How does a small protein grip a mostly helical surface where greasy side chains lie among amides and charged groups? It has to cover the hydrocarbon while leaving polar groups either a partner or access to water. That is the problem posed by this site on a CASTOR ACT domain-containing protein from Acidobacteriota.

The target sequence is: MAAHDKPPVGLRLWPQTYSVARLLGVPDPLPRLSTADAPVALIVGHDEVSLLAPEEVVRELGSLVERASEGWRAFTVEAVVPLETIGLLAVASRALADVGVPVMVFSSHDTDHFLVPARFLGRALAVLNQAGLERFLPER

The starting minibinder, 70 residues long, is: MIIRKETVNIPPEELRKLLEKLAEEIRKKYAGEDVEIILDEIRLPDGEIIFTLATRINGEERINIYQAKQ

The predicted pose of the binder on its target:
């Protein structure tokens, strides 16, 4: 791996357990991130309002939550090569699909994220490592 | 969380037996404590076999990835 400088190409695994929630409406006020900087996505669609967030954030919305899928773990793609960043999410998704790991993907302006079920975390890490995406941020 | 990868010079069949024994030993050692253990065997599209031993012991997560050599 050519360490250009920093940051390295790899994945960040967030410690929180995530929920994917269907909401009855748009929260007011909007939910806030916890102090851990883990990503939160609120998707306001034509027929659906969804929140992808740590369990505690979703729990705080109480009766606004219509239903939720629990037990997810979140990764952030942290690439250093801008031109090739687009392909990294595709590589990750393909690797996970090949071994039967469900994935939910979401992206911000500069960053891709994805969720896998917690029960599949070991399998996910193994195949992501084989695909060259499991180079975690600095360990030395 | 601690993530470790090892390459071991033993056939996959033998590695599976060793990891099954290791998982059993961990369960015995920490009997009565908060323990979750998942041993998984993954066949990659290129035919390689990888084992994962994922443990959570009293809140501490560890994932060991083992690659067998033929």
């Amino acid at each position: 791996m050519a360490a250009h400088d920093k940051p390295p190409v790899g994945l960040r695994l967030w410690p929180q357990t995530y929920s994917v929630a269907r909401l009855l409406g748009v929260p007011d006020p909007l939910p806030r991130l916890s102090t851990a900087d883990a990503p939160v996505a609120l998707i306001v669609g034509h027929d659906e309002v969804s929140l992808l967030a740590p369990e505690e954030v979703v729990r705080e919305l109480g009766s606004l939550v219509e239903r939720a899928s629990e037990g997810w773990r979140a990764f952030t793609v942290e690439a250093v090569v801008p031109l090739e960043t687009i392909g990294l999410l595709a590589v990750a998704s393909r690797a996970l699909a090949d071994v039967g790991v469900p994935v939910m993907v979401f992206s911000s302006h500069d960053t891709d994220h994805f969720l896998v079920p917690a029960r599949f975390l070991g399998r996910a890490l193994a195949v992501l490592n084989q695909a060259g995406l499991e180079r975690f941020l600095p360990e030395r | 969380m601690i993530i470790r990868k090892e390459t071991v010079n033993i056939p996959p069949e033998e590695l599976r037996k060793l990891l099954e024994k290791l998982a059993e030993e961990i369960r015995k050692k920490y009997a009565g404590e908060d323990v979750e253990i998942i041993l998984d065997e993954i066949r990659l599209p290129d035919g390689e076999i990888i084992f994962t031993l994922a443990t959570r012991i009293n809140g501490e997560e560890r994932i060991n990835i083992y690659q067998a050599k033929q």

All structures and outcomes here are computed predictions, and real binding may differ. Each trial alters the incumbent, the best design so far, and substitutions are always in the binder.

Do K5Q, I42Y and I50V damage binding? In the starting design, Lys5 hydrogen-bonds to target Gln130, Ile50 rests against the same residue, and Ile42 lies on target Val99 and Arg123.

They do: predicted binding suffers, and the starting design stays. Gln5 bonds to target Asn129 instead and Tyr42 adds target Val127, but Val50 and the binder's Leu44 both lose Gln130. Thinner packing may outweigh the tyrosine's added reach.

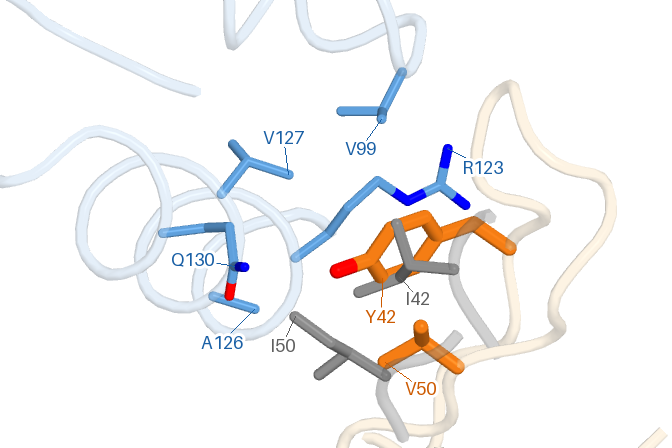
I42Y and I50V are shown near target Val99, Arg123, Val127 and Gln130, with old side chains gray, new ones orange and target residues blue. These views use one predicted model apiece and draw its polar contacts as dashes; the description keeps to bonds found in a majority of the models.

Do M1S and K5M reduce binding? The binder's Met1, at its tip, touches target Leu13, while Lys5 on the first strand bonds to target Gln130.

No, they are predicted to increase it, and both are carried forward. Ser1 only grazes target Arg73 and Glu139, and Met5 lies against target Asn129. Binder Ile65 gains target Leu125, and binder Gln67 bonds to Gln130. An uncharged side chain at position 5 may let the sheet settle against the target helix, though neither substitution is tested alone.

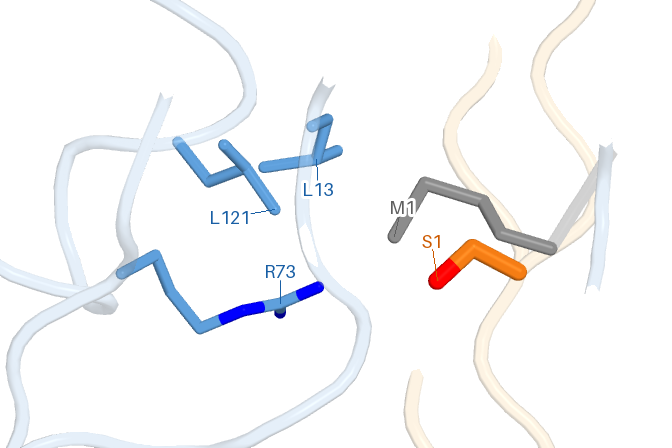
M1S is shown with target Leu13, Arg73 and Leu121.

What would you expect from M5K, T52L and Q67N? Met5 touches target Asn129, Thr52 on the third strand sits over target Gly122, and Gln67 on the fourth bonds to target Gln130.

Expect much weaker binding, so the incumbent stays. Leu52 reaches target Ala126 as well, but Lys5 and Asn67 make only glancing contact, and binder Glu61 loses its salt bridge to target Arg73. Glycine allows a close approach, which a bulkier leucine opposite it may obstruct.

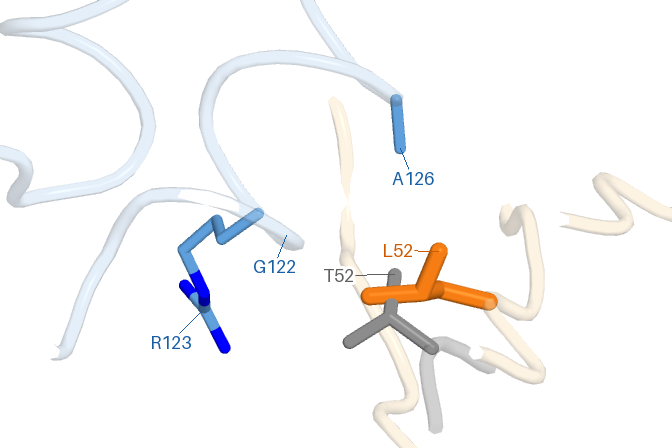
T52L is shown with target Gly122, Arg123 and Ala126.

True or false: M5A, I63L and I65M change binding very little? Met5 meets target Asn129, while Ile63 and Ile65 on the fourth strand together cover target Leu121, Leu125 and Ala126.

False: modelled binding deteriorates, and the variant is dropped. Ala5 has no lasting contact, Leu63 trades Leu121 for target Gly122, and Met65 leaves Leu125 for target Asn129 and Gln130. Poorer cover of the two target leucines is a plausible cost.

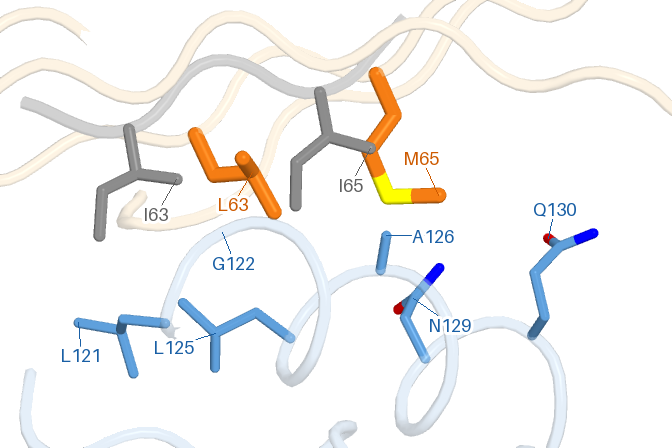
I63L and I65M are shown with target Leu121, Leu125, Ala126 and Gln130.

Is the variant with I3P, I38Q and L44A predicted to be the better binder? Ile3 on the first strand touches target Leu13 and Leu125. On the second, Ile38 meets target Arg119 and Leu44 meets target Gln130.

No, it is predicted to be far worse and is discarded. It has no reliable placement on the target. Three large hydrophobic side chains go at once, and proline may also disrupt the strand's backbone hydrogen bonding.

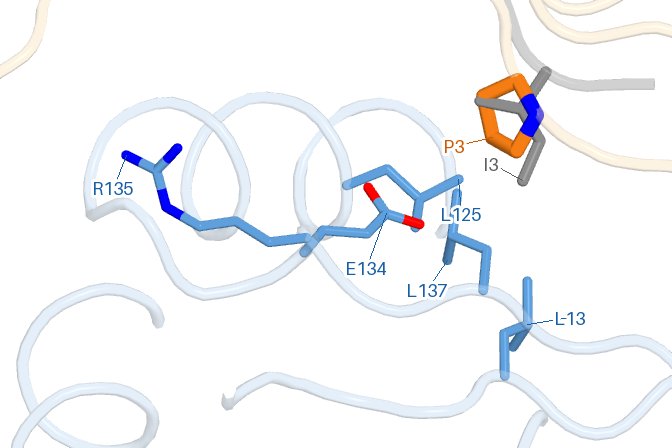
I3P is shown with target Leu13 and Leu125.

Do I3Y, L44Y and I65Q harm binding? Ile3 and Ile65 share target Leu125 and touch target Leu13 and Ala126 respectively, while Leu44 leans on target Gln130.

They do: predicted binding suffers badly, and the incumbent remains. The complex is too uncertain to read contacts from. The tyrosines may be too bulky, and glutamine would put a polar amide against hydrocarbon.

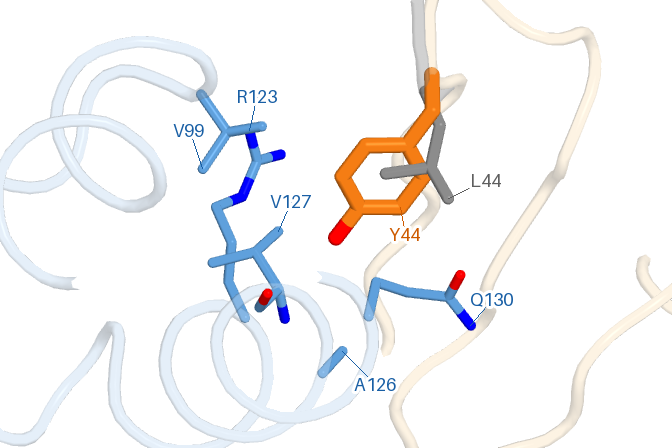
L44Y, laid onto the incumbent's pose, is shown with target Val99, Val127 and Gln130.

Do I38F and E61D reduce binding? Ile38 lies along target Arg119, and Glu61 on the fourth strand pairs with target Arg73.

No, predicted binding holds, though the variant does not replace the incumbent. Phe38 adds target Ala118, and Asp61 keeps the salt bridge, suggesting that a shorter acid can serve. Elsewhere, new hydrogen bonds from binder Arg56 to target Thr17 and the backbone of target Pro15 may offset contacts lost at target Val99 and Gln130.

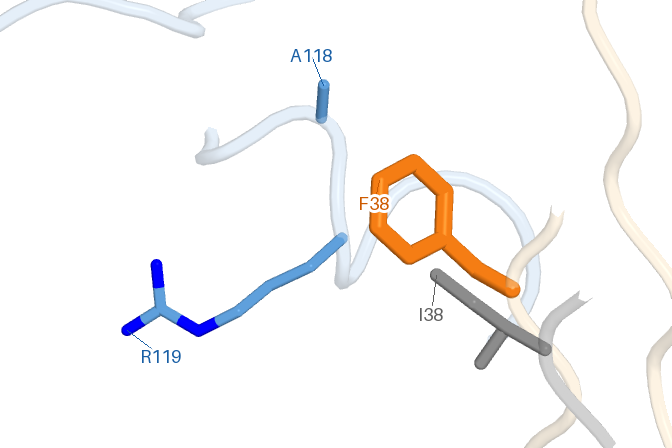
I38F is shown with target Ala118 and Arg119.

What would you expect if T7I, E61R and I65F were applied? Thr7 on the first strand has no steady partner, Glu61 pairs with target Arg73, and Ile65 covers target Leu125 and Ala126.

Expect far weaker binding, and none is kept. No dependable binding mode emerges. Arg61 would face another positive charge, and a rigid phenyl ring may not fit where isoleucine does.

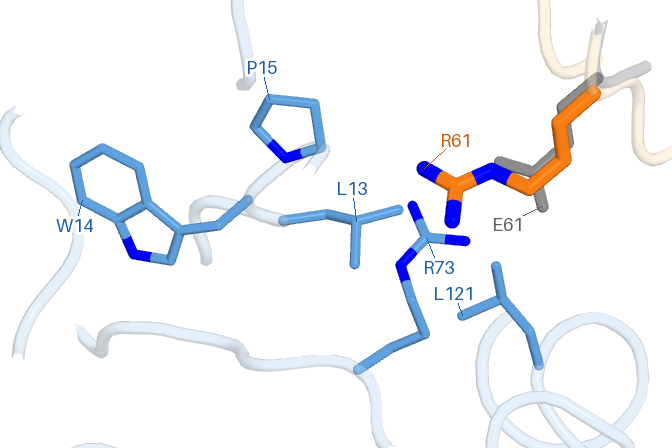
E61R, laid onto the incumbent's pose, is shown with target Leu13, Arg73 and Leu121.

True or false: I50Y, E61G and Q67F make little difference to binding? Ile50 on the third strand and Gln67 both engage target Gln130, and Glu61 bridges to target Arg73.

False: computed binding deteriorates sharply, leaving the incumbent in place. The binder's position becomes uncertain. Glycine cannot form the salt bridge, nor phenylalanine the side-chain hydrogen bond, and two new rings might crowd Gln130.

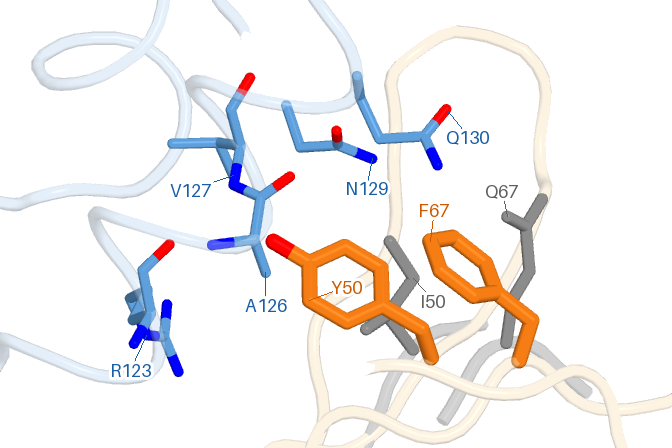
I50Y and Q67F, laid onto the incumbent's pose, are shown with target Ala126, Asn129 and Gln130.

Are L44E, E61V and I65N predicted to make a better binder? Leu44 touches target Gln130, Glu61 pairs with target Arg73, and Ile65 rests on target Leu125 and Ala126.

No, the prediction is much worse, and they are set aside. With no trustworthy pose, the reason can only be inferred: two packing positions turn polar while the arginine's partner loses its charge.

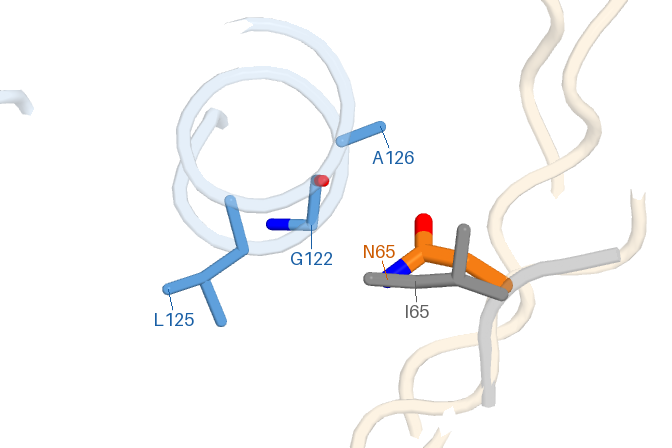
I65N, laid onto the incumbent's pose, is shown with target Gly122, Leu125 and Ala126.

Do E6Y and T7G damage binding? Glu6 and Thr7 lie on the first strand, neither in steady contact with the target.

They do: predicted binding suffers, so neither is kept. The new residues make no steady contact either, so the interface offers no explanation. Glycine's flexibility may destabilize the strand.

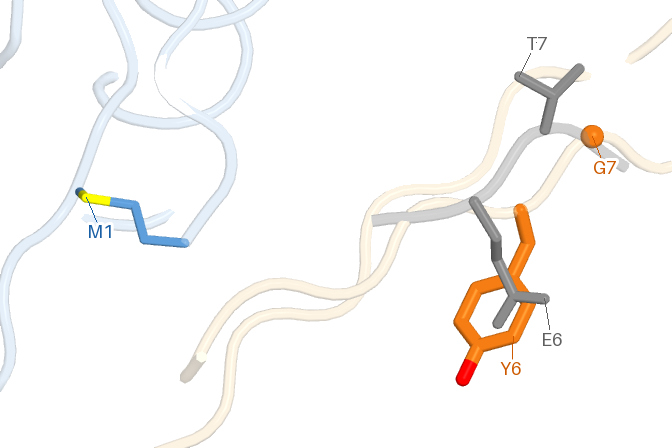
E6Y and T7G are shown with the target's Met1.

Do A31P and E48V reduce binding? Ala31 sits in a loop with no regular target contact, and Glu48 on the third strand just brushes target Gln130.

No, they increase predicted binding, and this variant becomes the incumbent. Neither new residue holds on to the target, so contacts leave the gain unexplained. Proline may stiffen the loop, and valine generally suits strands.

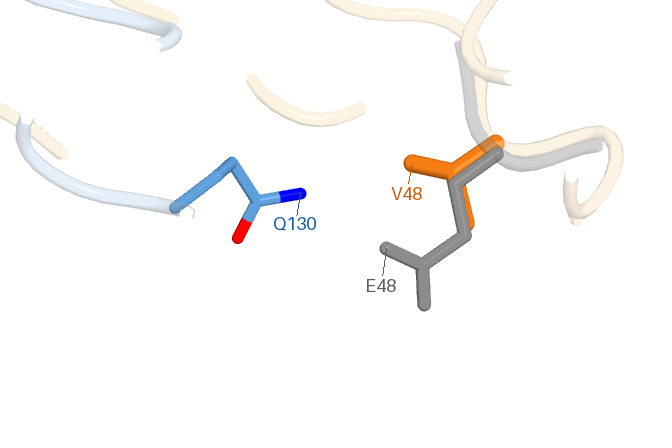
E48V is shown with target Gln130.

What would you expect from M5V, E24A and Q67K? Met5 touches target Asn129, Glu24 on the binder's helix has no steady target partner, and Gln67 by now only skims target Gln130.

Expect stronger binding, probably, and all three are carried forward. Val5 keeps Asn129, Ala24 stays out of contact, and Lys67 hydrogen-bonds to both Asn129 and Gln130. Binder Pro45 also meets target Asp98. A long hydrogen-bond donor plausibly suits the two amides, although lysine's share of the gain is not isolated.

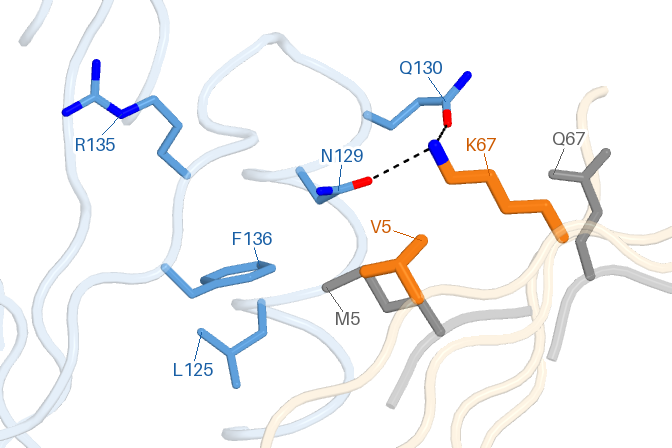
M5V and Q67K are shown with target Leu125, Asn129, Gln130 and Phe136.

True or false: D46S and I50M change binding very little? Asp46 is a loop residue without a lasting target contact, and Ile50 sits against target Gln130.

False: modelled binding deteriorates, and the incumbent stands. Ser46 finds no partner, while Met50 adds target Ala126, but binder Ser1 loses a backbone hydrogen bond to target Glu139. Flexible methionine may support the sheet less well than isoleucine, despite touching more.

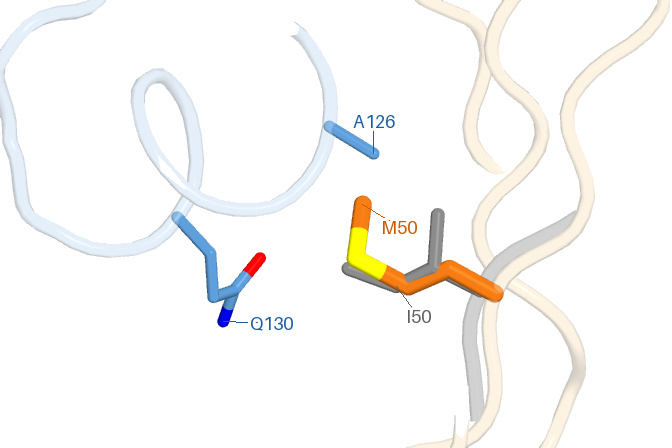
I50M is shown with target Ala126 and Gln130.

Is the variant with E41P, L44Q and E61L predicted to be the better binder? Glu41 on the second strand has a backbone hydrogen bond with target Arg123, Leu44 covers target Val127 and Gln130, and Glu61 pairs with target Arg73.

No, it is predicted to be far worse and is dropped. No convincing complex forms in the model. Proline could distort the strand, glutamine is a poorer match for valine, and leucine cannot form a salt bridge, so any of them may contribute.

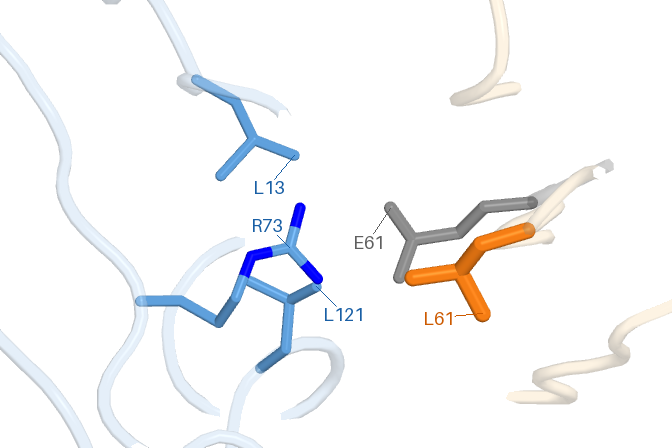
E61L, laid onto the incumbent's pose, is shown with target Leu13, Arg73 and Leu121.

Do A54D and N64D harm binding? Ala54 on the third strand and Asn64 on the fourth have no consistent contact with the target.

They do not: predicted binding is about level, and the incumbent is retained. Asp54 hydrogen-bonds to the backbone of target Gly122, while Asp64 stays unengaged. Binder Val5 and Pro45 lose target Asn129 and Asp98 respectively, perhaps cancelling any gain.

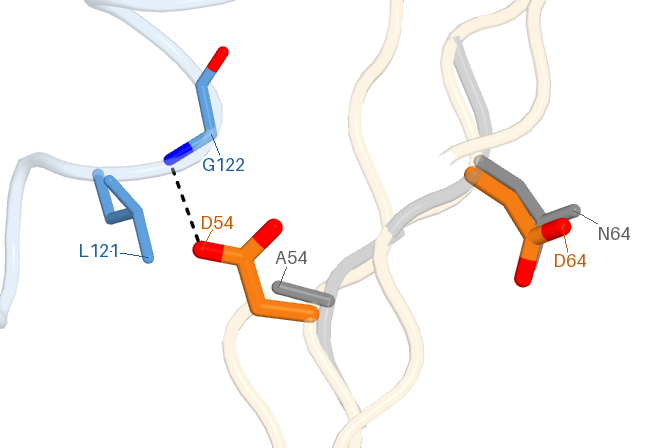
A54D and N64D are shown with target Leu121 and Gly122.

Which design comes out best? It is the one that takes up M5V, E24A and Q67K. Relative to the start it carries M1S, K5V, E24A, A31P, E48V and Q67K, and it is predicted to bind far better, with a confidently modelled interface.

Its sequence is: SIIRVETVNIPPEELRKLLEKLAAEIRKKYPGEDVEIILDEIRLPDGVIIFTLATRINGEERINIYKAKQ

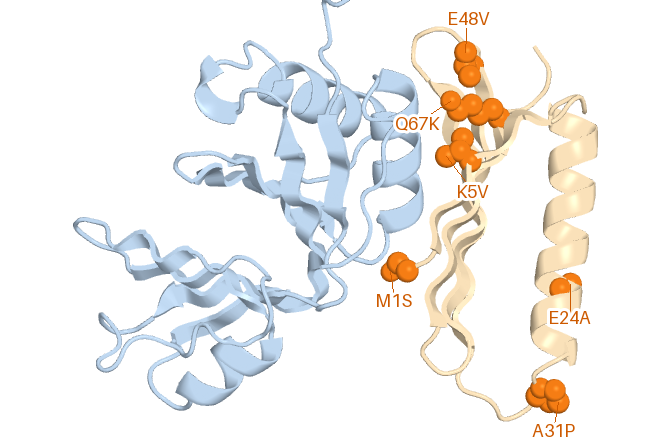
The final complex has the target in pale blue and the binder in pale orange, with side chains that differ from the start as orange spheres.

What, then, does this target want from a binder? Because substitutions always come in groups, each preference is an inference. The predictions favor a sheet faced with branched aliphatic side chains: Ile3, Ile63 and Ile65 around target Leu125, Ile42 on target Val99 and Arg123, and Leu44 and Ile50 against target Gln130. Compact Thr52 suits the space over target Gly122.

Around this core, they favor an acid at binder position 61 for target Arg73, valine or methionine at position 5 for target Asn129, and lysine at position 67 for target Asn129 and Gln130. Binder Asp40 pairs with target Arg123 but is never varied. The predictions argue against losing the acid at 61, polar or aromatic replacements at 44 and 65, replacing Ile3 or Ile50, and putting proline or glycine into the strands.